Biochemist: The site on this DUF6455 domain-containing protein from Notoacmeibacter mixes exposed hydrophobic side chains with aspartates and arginines. How does a nanobody cover the greasy parts without stranding a charge? Residues are numbered sequentially along each chain, not by an antibody scheme.

The target sequence is MGFFNRSEKHGDLVGAMMDRTGALDDERILRLSDSVLRTAWFRCQGCRQADACAEFLETGDADAPTPDYCQNKALMDSLAR

The starting nanobody is QVQLQESGGGLVQPGGSLRLSCSASGSLGYVYKAGWYRQALGKQRELVANIYVNGNLEYIDSVKGRFTISRDNAKNMVYLQMNSLKPEDTAVYFCNANALDFGGPSVRVSYWGQGTQVTVSS

Predicted structure:
């Protein structure tokens, strides 16, 4: 919680997954359309692996690839390049 | 409407110190960057410091070594410690946060506080 207060589970998950890629800075974020970002969020809302995703984000190796179950894996892999 | 609120401004002598604080009145979404800007009378607003969610810090050259940005996630606060203050640091200081609000009208959102006055004078 805190200044980086979280209020919506799937937004927090997709945001944190994007953060792992190193793409969350102003320059790179400006290159992503709202459509791309909302689609990633919608994929996460339909995901049945939210608990596994949260666990990976808390305990996973910083260098570990985006998990195979992630509906946003292709997006996250492309951001990590 | 989510609001950022600054506190800790005031009048201080050259060489003195102040600590600015910033809080949010509600959820901002996924905040990836928070920071401080300042605006002196008759000038454009300029960046002072940023803190990224990954811990990376940015400072403008004129404040390096004197100012420290930090956060306290448990208290929902971002801080700016200002040491060795100079008259040229006199300005209104604004808190800023950039966030992703995936369910909002726009996904990328920038939030601003109303500002707190810092005056450095003999």
């Amino acid at each position: 919680m805190g200044f980086f207060n979280r209020s919506e589970k799937h937004g927090d998950l997709v945001g944190a997954m994007m953060d792992r890629t190193g793409a969350l800075d102003d320059e790179r974020i400006l290159r992503l359309s709202d459509s791309v970002l909302r689609t990633a969020w919608f994929r996460c809302q339909g995901c049945r692996q939210a608990d596994a995703c949260a666990e990976f984000l808390e305990t996973g190796d910083a260098d570990a690839p985006t998990p195979d179950y992630c509906q946003n894996k292709a997006l996250m892999d492309s951001l990590a390049r | 409407q989510v609001q950022l609120q600054e506190s800790g401004g005031g009048l201080v002598q050259p060489g003195g110190s102040l600590r600015l604080s910033c809080s949010a009145s509600g959820s901002l979404g996924y905040v990836y960057k928070a920071g401080w800007y300042r605006q002196a009378l008759g000038k454009q607003r300029e960046l002072v410091a940023n803190i990224y969610v990954n811990g990376n810090l940015e400072y403008i050259d004129s404040v390096k070594g004197r100012f420290t940005i930090s956060r306290d996630n448990a208290k929902n606060m971002v801080y700016l410690q200002m040491n060795s203050l100079k008259p040229e640091d006199t300005a209104v200081y604004f808190c800023n946060a950039n966030a992703l609000d995936f369910g909002g009208p726009s996904v990328r959102v920038s939030y601003w506080g109303q500002g707190t006055q810092v005056t450095v004078s003999s």

Structural biologist: All structures here are computed, and each outcome reflects how a prediction scores the interface, so nothing is measured. Initially, CDR1 and several framework residues surround the target's F3 and F4, while CDR3 lies against the target helix carrying D34, L37, R38 and W41. Each mutant is compared with the working design, the best nanobody up to that point.

Biochemist: What comes of G26S in CDR1 with P105R in CDR3?

Structural biologist: This mutant is inferior by the score. Position 26 makes no lasting contact either way, and R105 keeps the backbone hydrogen bond to target R38. Nearby, the nanobody's V107 loses its backbone bond to target D34. Removing proline may loosen the loop, though the substitutions aren't separated.

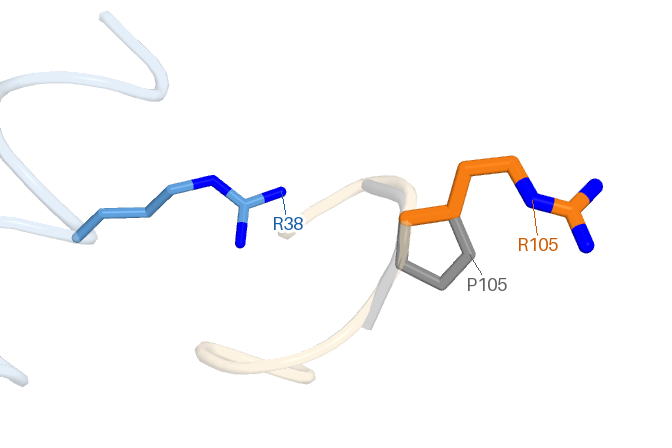
P105R beside target R38, with the old side chain gray, the new one orange and target residues blue. These views use one predicted model apiece and draw its polar contacts as dashes; the description keeps to bonds found in a majority of the models.

Biochemist: And V53A, in CDR2?

Structural biologist: It is expected to enhance affinity, and this becomes the working design. Valine only grazed target D19, whereas alanine rests against target F4. The nanobody's Y30 also settles onto D19, although its K33 loses a salt bridge to target D26. The smaller side chain may let the surfaces fit together better.

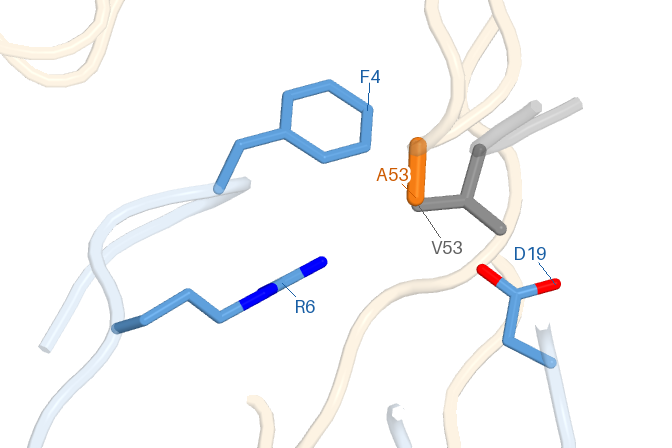
V53A with target F4, R6 and D19.

Biochemist: What about V31T and A34W in CDR1?

Structural biologist: Predicted affinity falls. Both original residues lay against target F3 and F4, and neither replacement holds a contact. The pose shifts, and the nanobody's L4, C22 and L28 lose F3 too. Added polarity at 31 or bulk at 34 could each disturb that hydrophobic cluster.

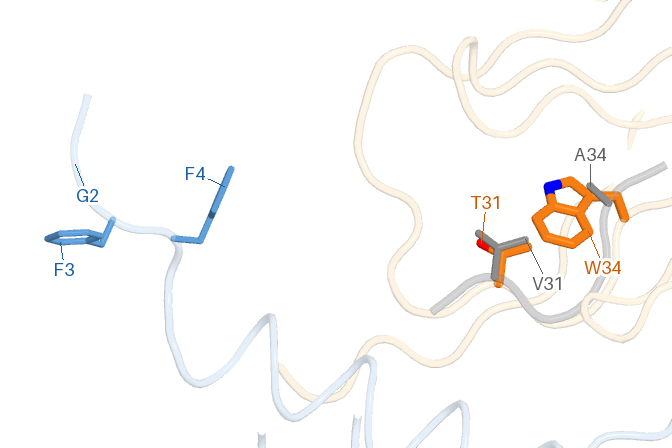
V31T and A34W with target G2, F3 and F4.

Biochemist: Does R108K in CDR3 matter?

Structural biologist: The score is essentially unchanged, so the working design stays. Arginine hydrogen-bonded to the backbone of target I29 and L32 and leaned on I29 and L37. Lysine keeps the L32 bond and the L37 contact, which suggests that the guanidinium group is dispensable.

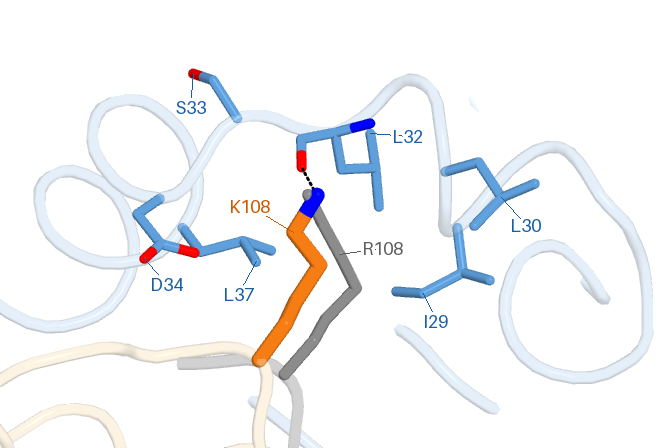
R108K with target I29, L32, D34 and L37.

Biochemist: How does L28I fare in CDR1?

Structural biologist: It is inferior by the score. Leucine touched target G2 and F3, isoleucine reaches only F3, and the nanobody's C95 loses F3. The two are equally hydrophobic, so branching nearer the backbone is a plausible cause.

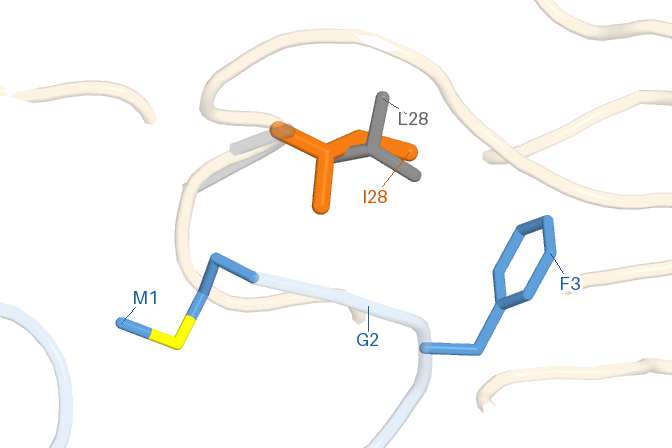
L28I with target M1, G2 and F3.

Biochemist: And its neighbor, G29H?

Structural biologist: That substitution is expected to reduce affinity. Glycine had no stable contact, and histidine merely brushes target G2 and D12. Elsewhere, the nanobody's Y52 leaves target D25 and its R108 leaves target L37. The loop may favor glycine's flexibility, but the local contacts don't settle it.

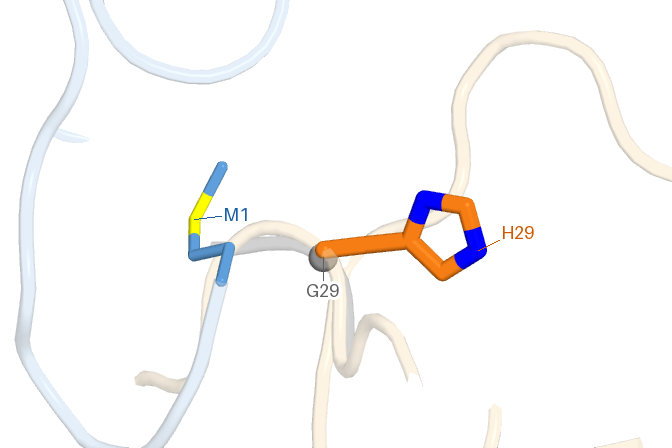
G29H with target M1.

Biochemist: Suppose S27G, V31I and R108S come together.

Structural biologist: By the score, the combination is inferior. Position 27 gives up a faint contact with target M1. Isoleucine at 31 keeps target F3 but loses F4 and a backbone bond to R6. Serine at 108, probably too short, loses the hydrogen bonds and packing around target I29, L32 and L37. The blame can't be apportioned.

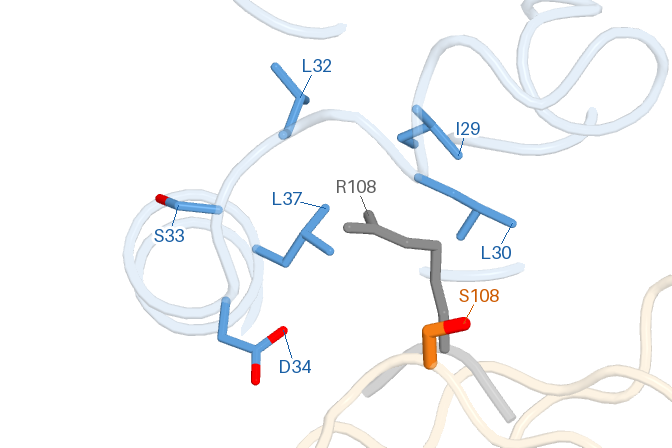
R108S with target I29, L32, D34 and L37.

Biochemist: What does Y30Q do in CDR1?

Structural biologist: It lowers the expected affinity. Tyrosine spread across target R6, G15, A16 and D19 and hydrogen-bonded to D19. Glutamine touches G15 and L24 and lacks that bond. Small helix residues such as glycine and alanine leave a flat surface, which a ring probably covers better than a flexible amide.

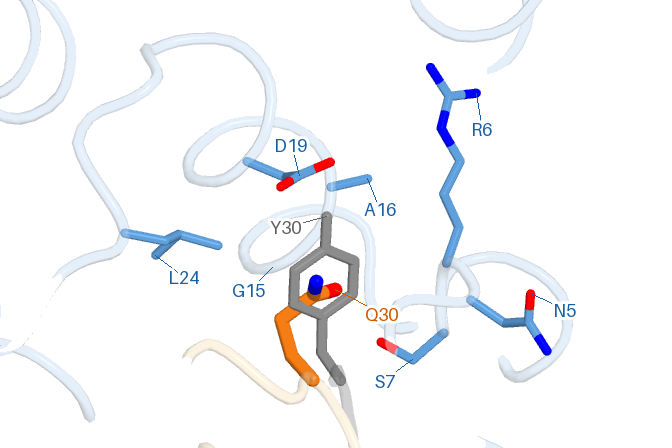
Y30Q with target R6, G15, A16, D19 and L24.

Biochemist: What happens with Y32A, A53F and V107Q, one in each CDR?

Structural biologist: The mutant is far inferior by the score, and the prediction cannot place it reliably. Previously, Y32 rested on target L24, A53 on target F4, and V107 on target D34, L37 and R38. Shrinking the first, enlarging the second or making the third polar could each hurt, but there are no trustworthy new contacts to judge from.

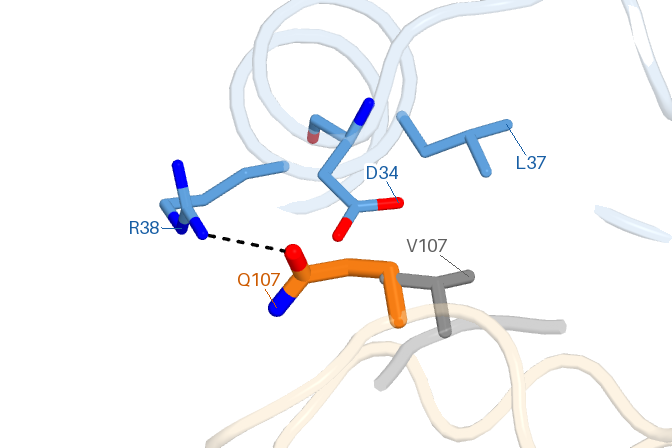
V107Q with target D34, L37 and R38.

Biochemist: And Y52R in CDR2, paired with R108K?

Structural biologist: This pair is superior by the score and becomes the working design. Tyrosine hydrogen-bonded to and lay against target D25, while arginine forms salt bridges with both D25 and D26. K108 preserves the arginine's contacts with target I29, L32 and L37. Since R108K alone was neutral, the gain probably comes from placing a positive charge against the acidic loop.

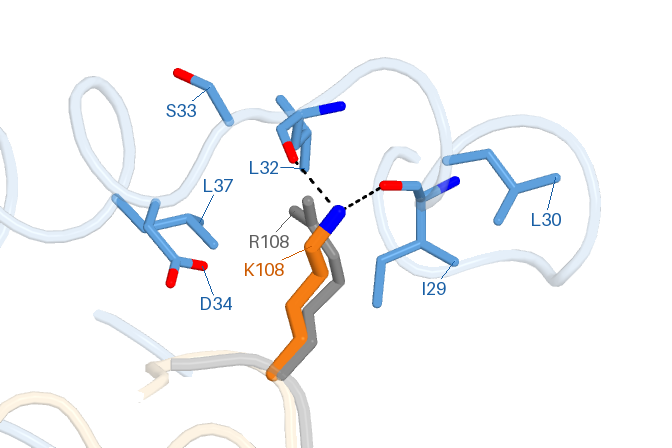
R108K with target I29, L32, D34 and L37.

Biochemist: What of G26N in CDR1 with I51M in CDR2?

Structural biologist: Expected affinity stays about level, and neither is kept. Asparagine skims target M1 and G2 as glycine did, and methionine takes over isoleucine's contact with target F4. The interface gains nothing new.

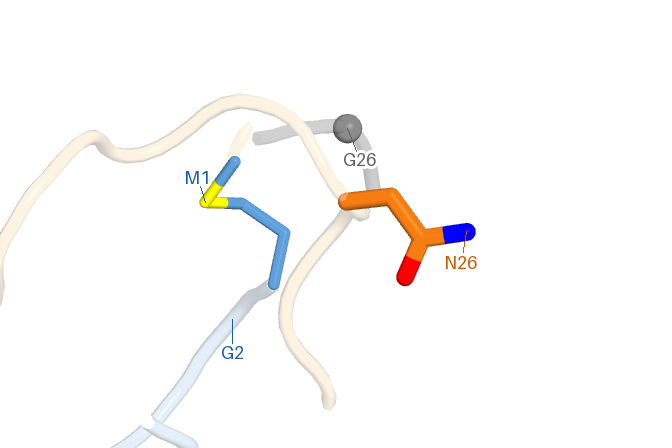
G26N with target M1 and G2.

Biochemist: How about N54L in CDR2, with A97F and K108I in CDR3?

Structural biologist: Together they are expected to enhance affinity, and all three enter the working design. N54 had no persistent partner, but leucine lies against target D19 and R20, and the nanobody's R52 adds a salt bridge to D19. F97 loses alanine's contact with target F3. I108 gives up the hydrogen bonds to the target backbone yet still covers target I29 and L37, so hydrophobic packing may suffice there. No substitution can be credited individually.

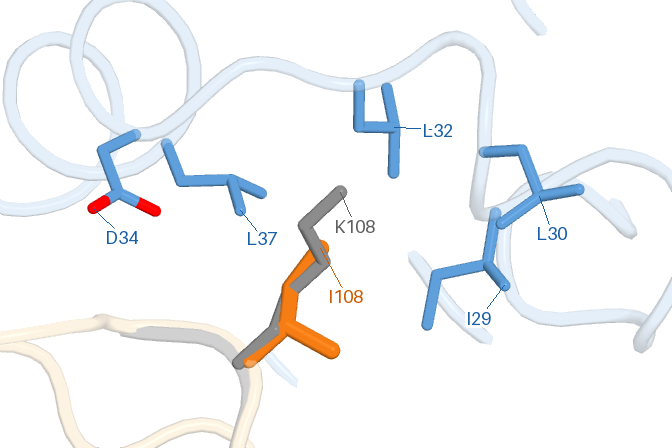
K108I with target I29, L32 and L37.

Biochemist: Then L54W?

Structural biologist: The score hardly moves, so leucine stays. Tryptophan keeps target D19 and R20 and extends to G60, D61 and A62, but the nanobody's R52 loses its bridge to D19. The extra surface and the lost charge pair may cancel.

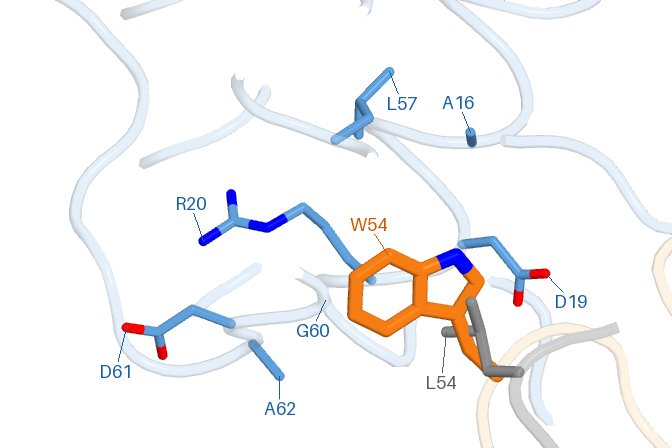
L54W with target D19, R20, G60, D61 and A62.

Biochemist: What about L54N, with N98R and S106P in CDR3?

Structural biologist: That set is expected to reduce affinity. Asparagine lets go of target D19 and R20, and position 98 has no steady partner before or after. Proline fits against target L37, R38 and W41, where serine was barely involved. However, the nanobody's F102 and G104 lose their backbone bonds to R38, so proline may be reshaping the loop at a cost.

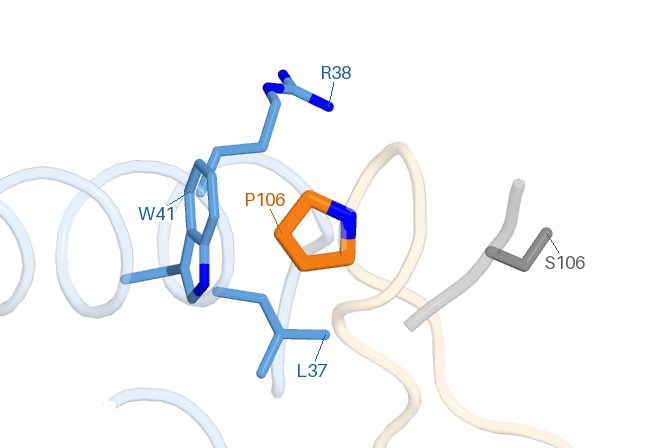
S106P with target L37, R38 and W41, the old nanobody laid onto the new pose.

Biochemist: How does Y30H compare?

Structural biologist: Histidine is inferior by the score. Tyrosine spans target D12, G15, A16, D19 and L24. Histidine moves toward target S7, E8 and G11, hydrogen-bonding to D12 and to the backbone of E8 and D12. Those bonds apparently don't repay leaving the patch around D19.

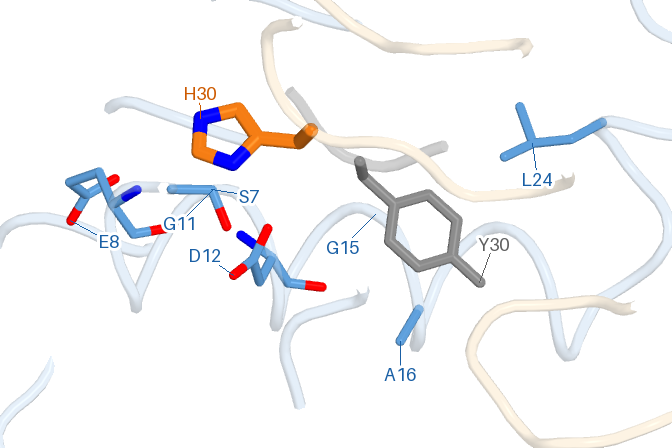
Y30H with target E8, G11, D12, G15, A16 and L24.

Biochemist: And Y30F with L54F?

Structural biologist: Affinity is predicted to drop. F30 still covers target D12, G15 and A16, but it has no hydroxyl to bond with D19 and also loses L24. F54 retains target D19 and R20 and adds A16. Because tryptophan was tolerated at 54, I suspect the missing hydroxyl, though this pair doesn't isolate it.

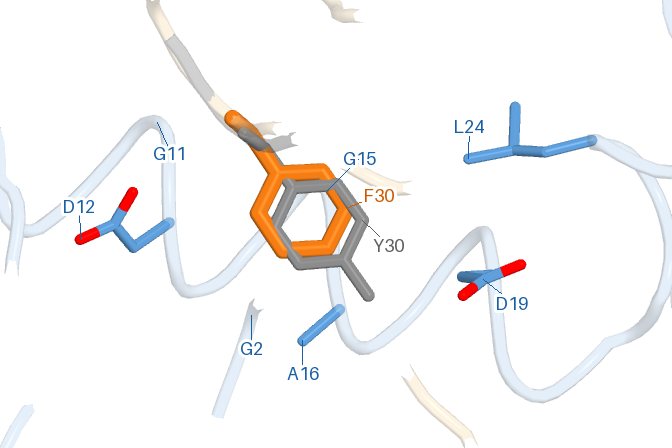
Y30F with target D12, G15, A16, D19 and L24.

Biochemist: What follows from G29S, Y30S and Y32R, all in CDR1?

Structural biologist: A large reduction in affinity is expected. S29 makes only a glancing contact, as glycine did. S30 hydrogen-bonds to target D12 but loses the ring's packing, and R32 touches target G15 and L24 while giving up I29. The nanobody's L54 also comes off target D19. Removing both aromatic rings probably leaves too little to cover this surface.

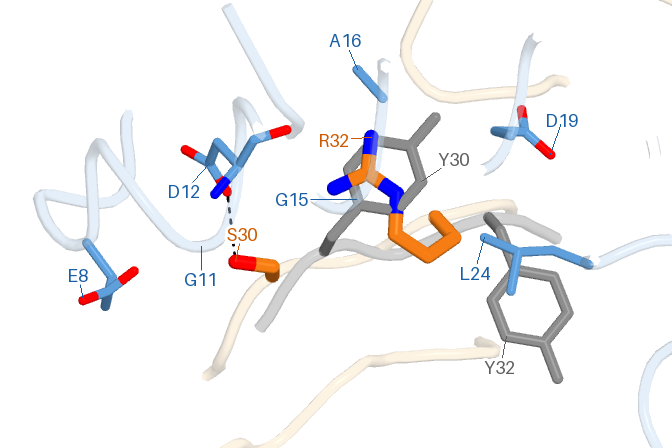
Y30S and Y32R with target D12, G15, D19 and L24.

Biochemist: And Y30K with I108D?

Structural biologist: By the score, this mutant is far inferior. K30 forms a salt bridge with target D19 and touches G15 and L24, but the nanobody's R52 loses D19 and its K33 switches from target D26 to E27. D108 abandons target I29 and L37 for L30. A carboxylate probably suits that hydrophobic patch poorly, especially near target D34, though both substitutions may contribute.

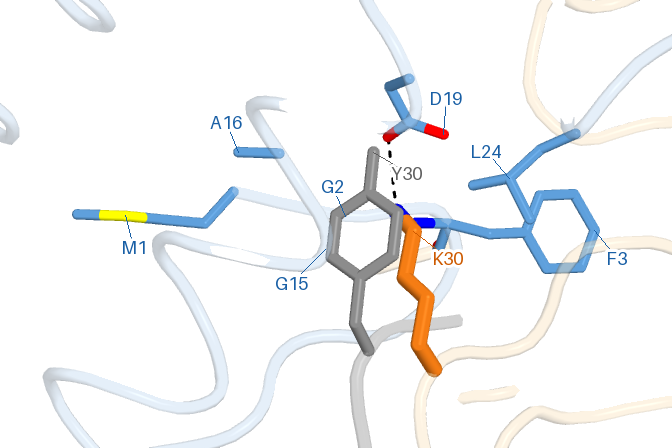
Y30K with target G15, A16, D19 and L24.

Biochemist: Which design is best overall?

Structural biologist: The one carrying Y52R, V53A, N54L, A97F and R108I. It is far superior to the start by the score, and its predicted interface is confident.

Its sequence is QVQLQESGGGLVQPGGSLRLSCSASGSLGYVYKAGWYRQALGKQRELVANIRALGNLEYIDSVKGRFTISRDNAKNMVYLQMNSLKPEDTAVYFCNFNALDFGGPSVIVSYWGQGTQVTVSS

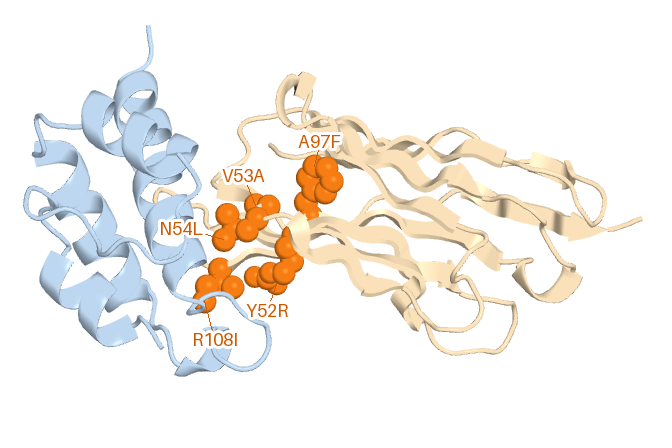
The whole final complex, with the target pale blue, the nanobody pale orange and side chains that differ from the start as orange spheres.

Biochemist: So what does this target want from a binder?

Structural biologist: The predictions favor tyrosine at nanobody position 30, with its ring across target G15 and A16 and a hydrogen bond to D19. Every mutant that replaced it was inferior. Beside it, Y32 and L100 cover target L24. Positive side chains suit the aspartates: R52 pairs with target D19, D25 and D26, and K33 with D26. Small alanine is favored over valine at 53, and leucine or tryptophan serves at 54, against target D19 and R20.

In CDR3, they favor hydrophobic side chains, with F102 against target G11, V14, L37 and W41, V107 on L37, and I108 on I29 and L37. They also favor a loop shape that lets the backbone of F102, G104 and P105 bond to target R38. The early contacts with target F3 and F4 are not among those that define the final interface.

The predictions argue against stripping the aromatic rings from CDR1 and, less firmly because other substitutions came along, against serine or aspartate at 108 and changing the proline pattern at 105 and 106. A new hydrogen bond or salt bridge is no reason to expect higher affinity if it displaces existing packing.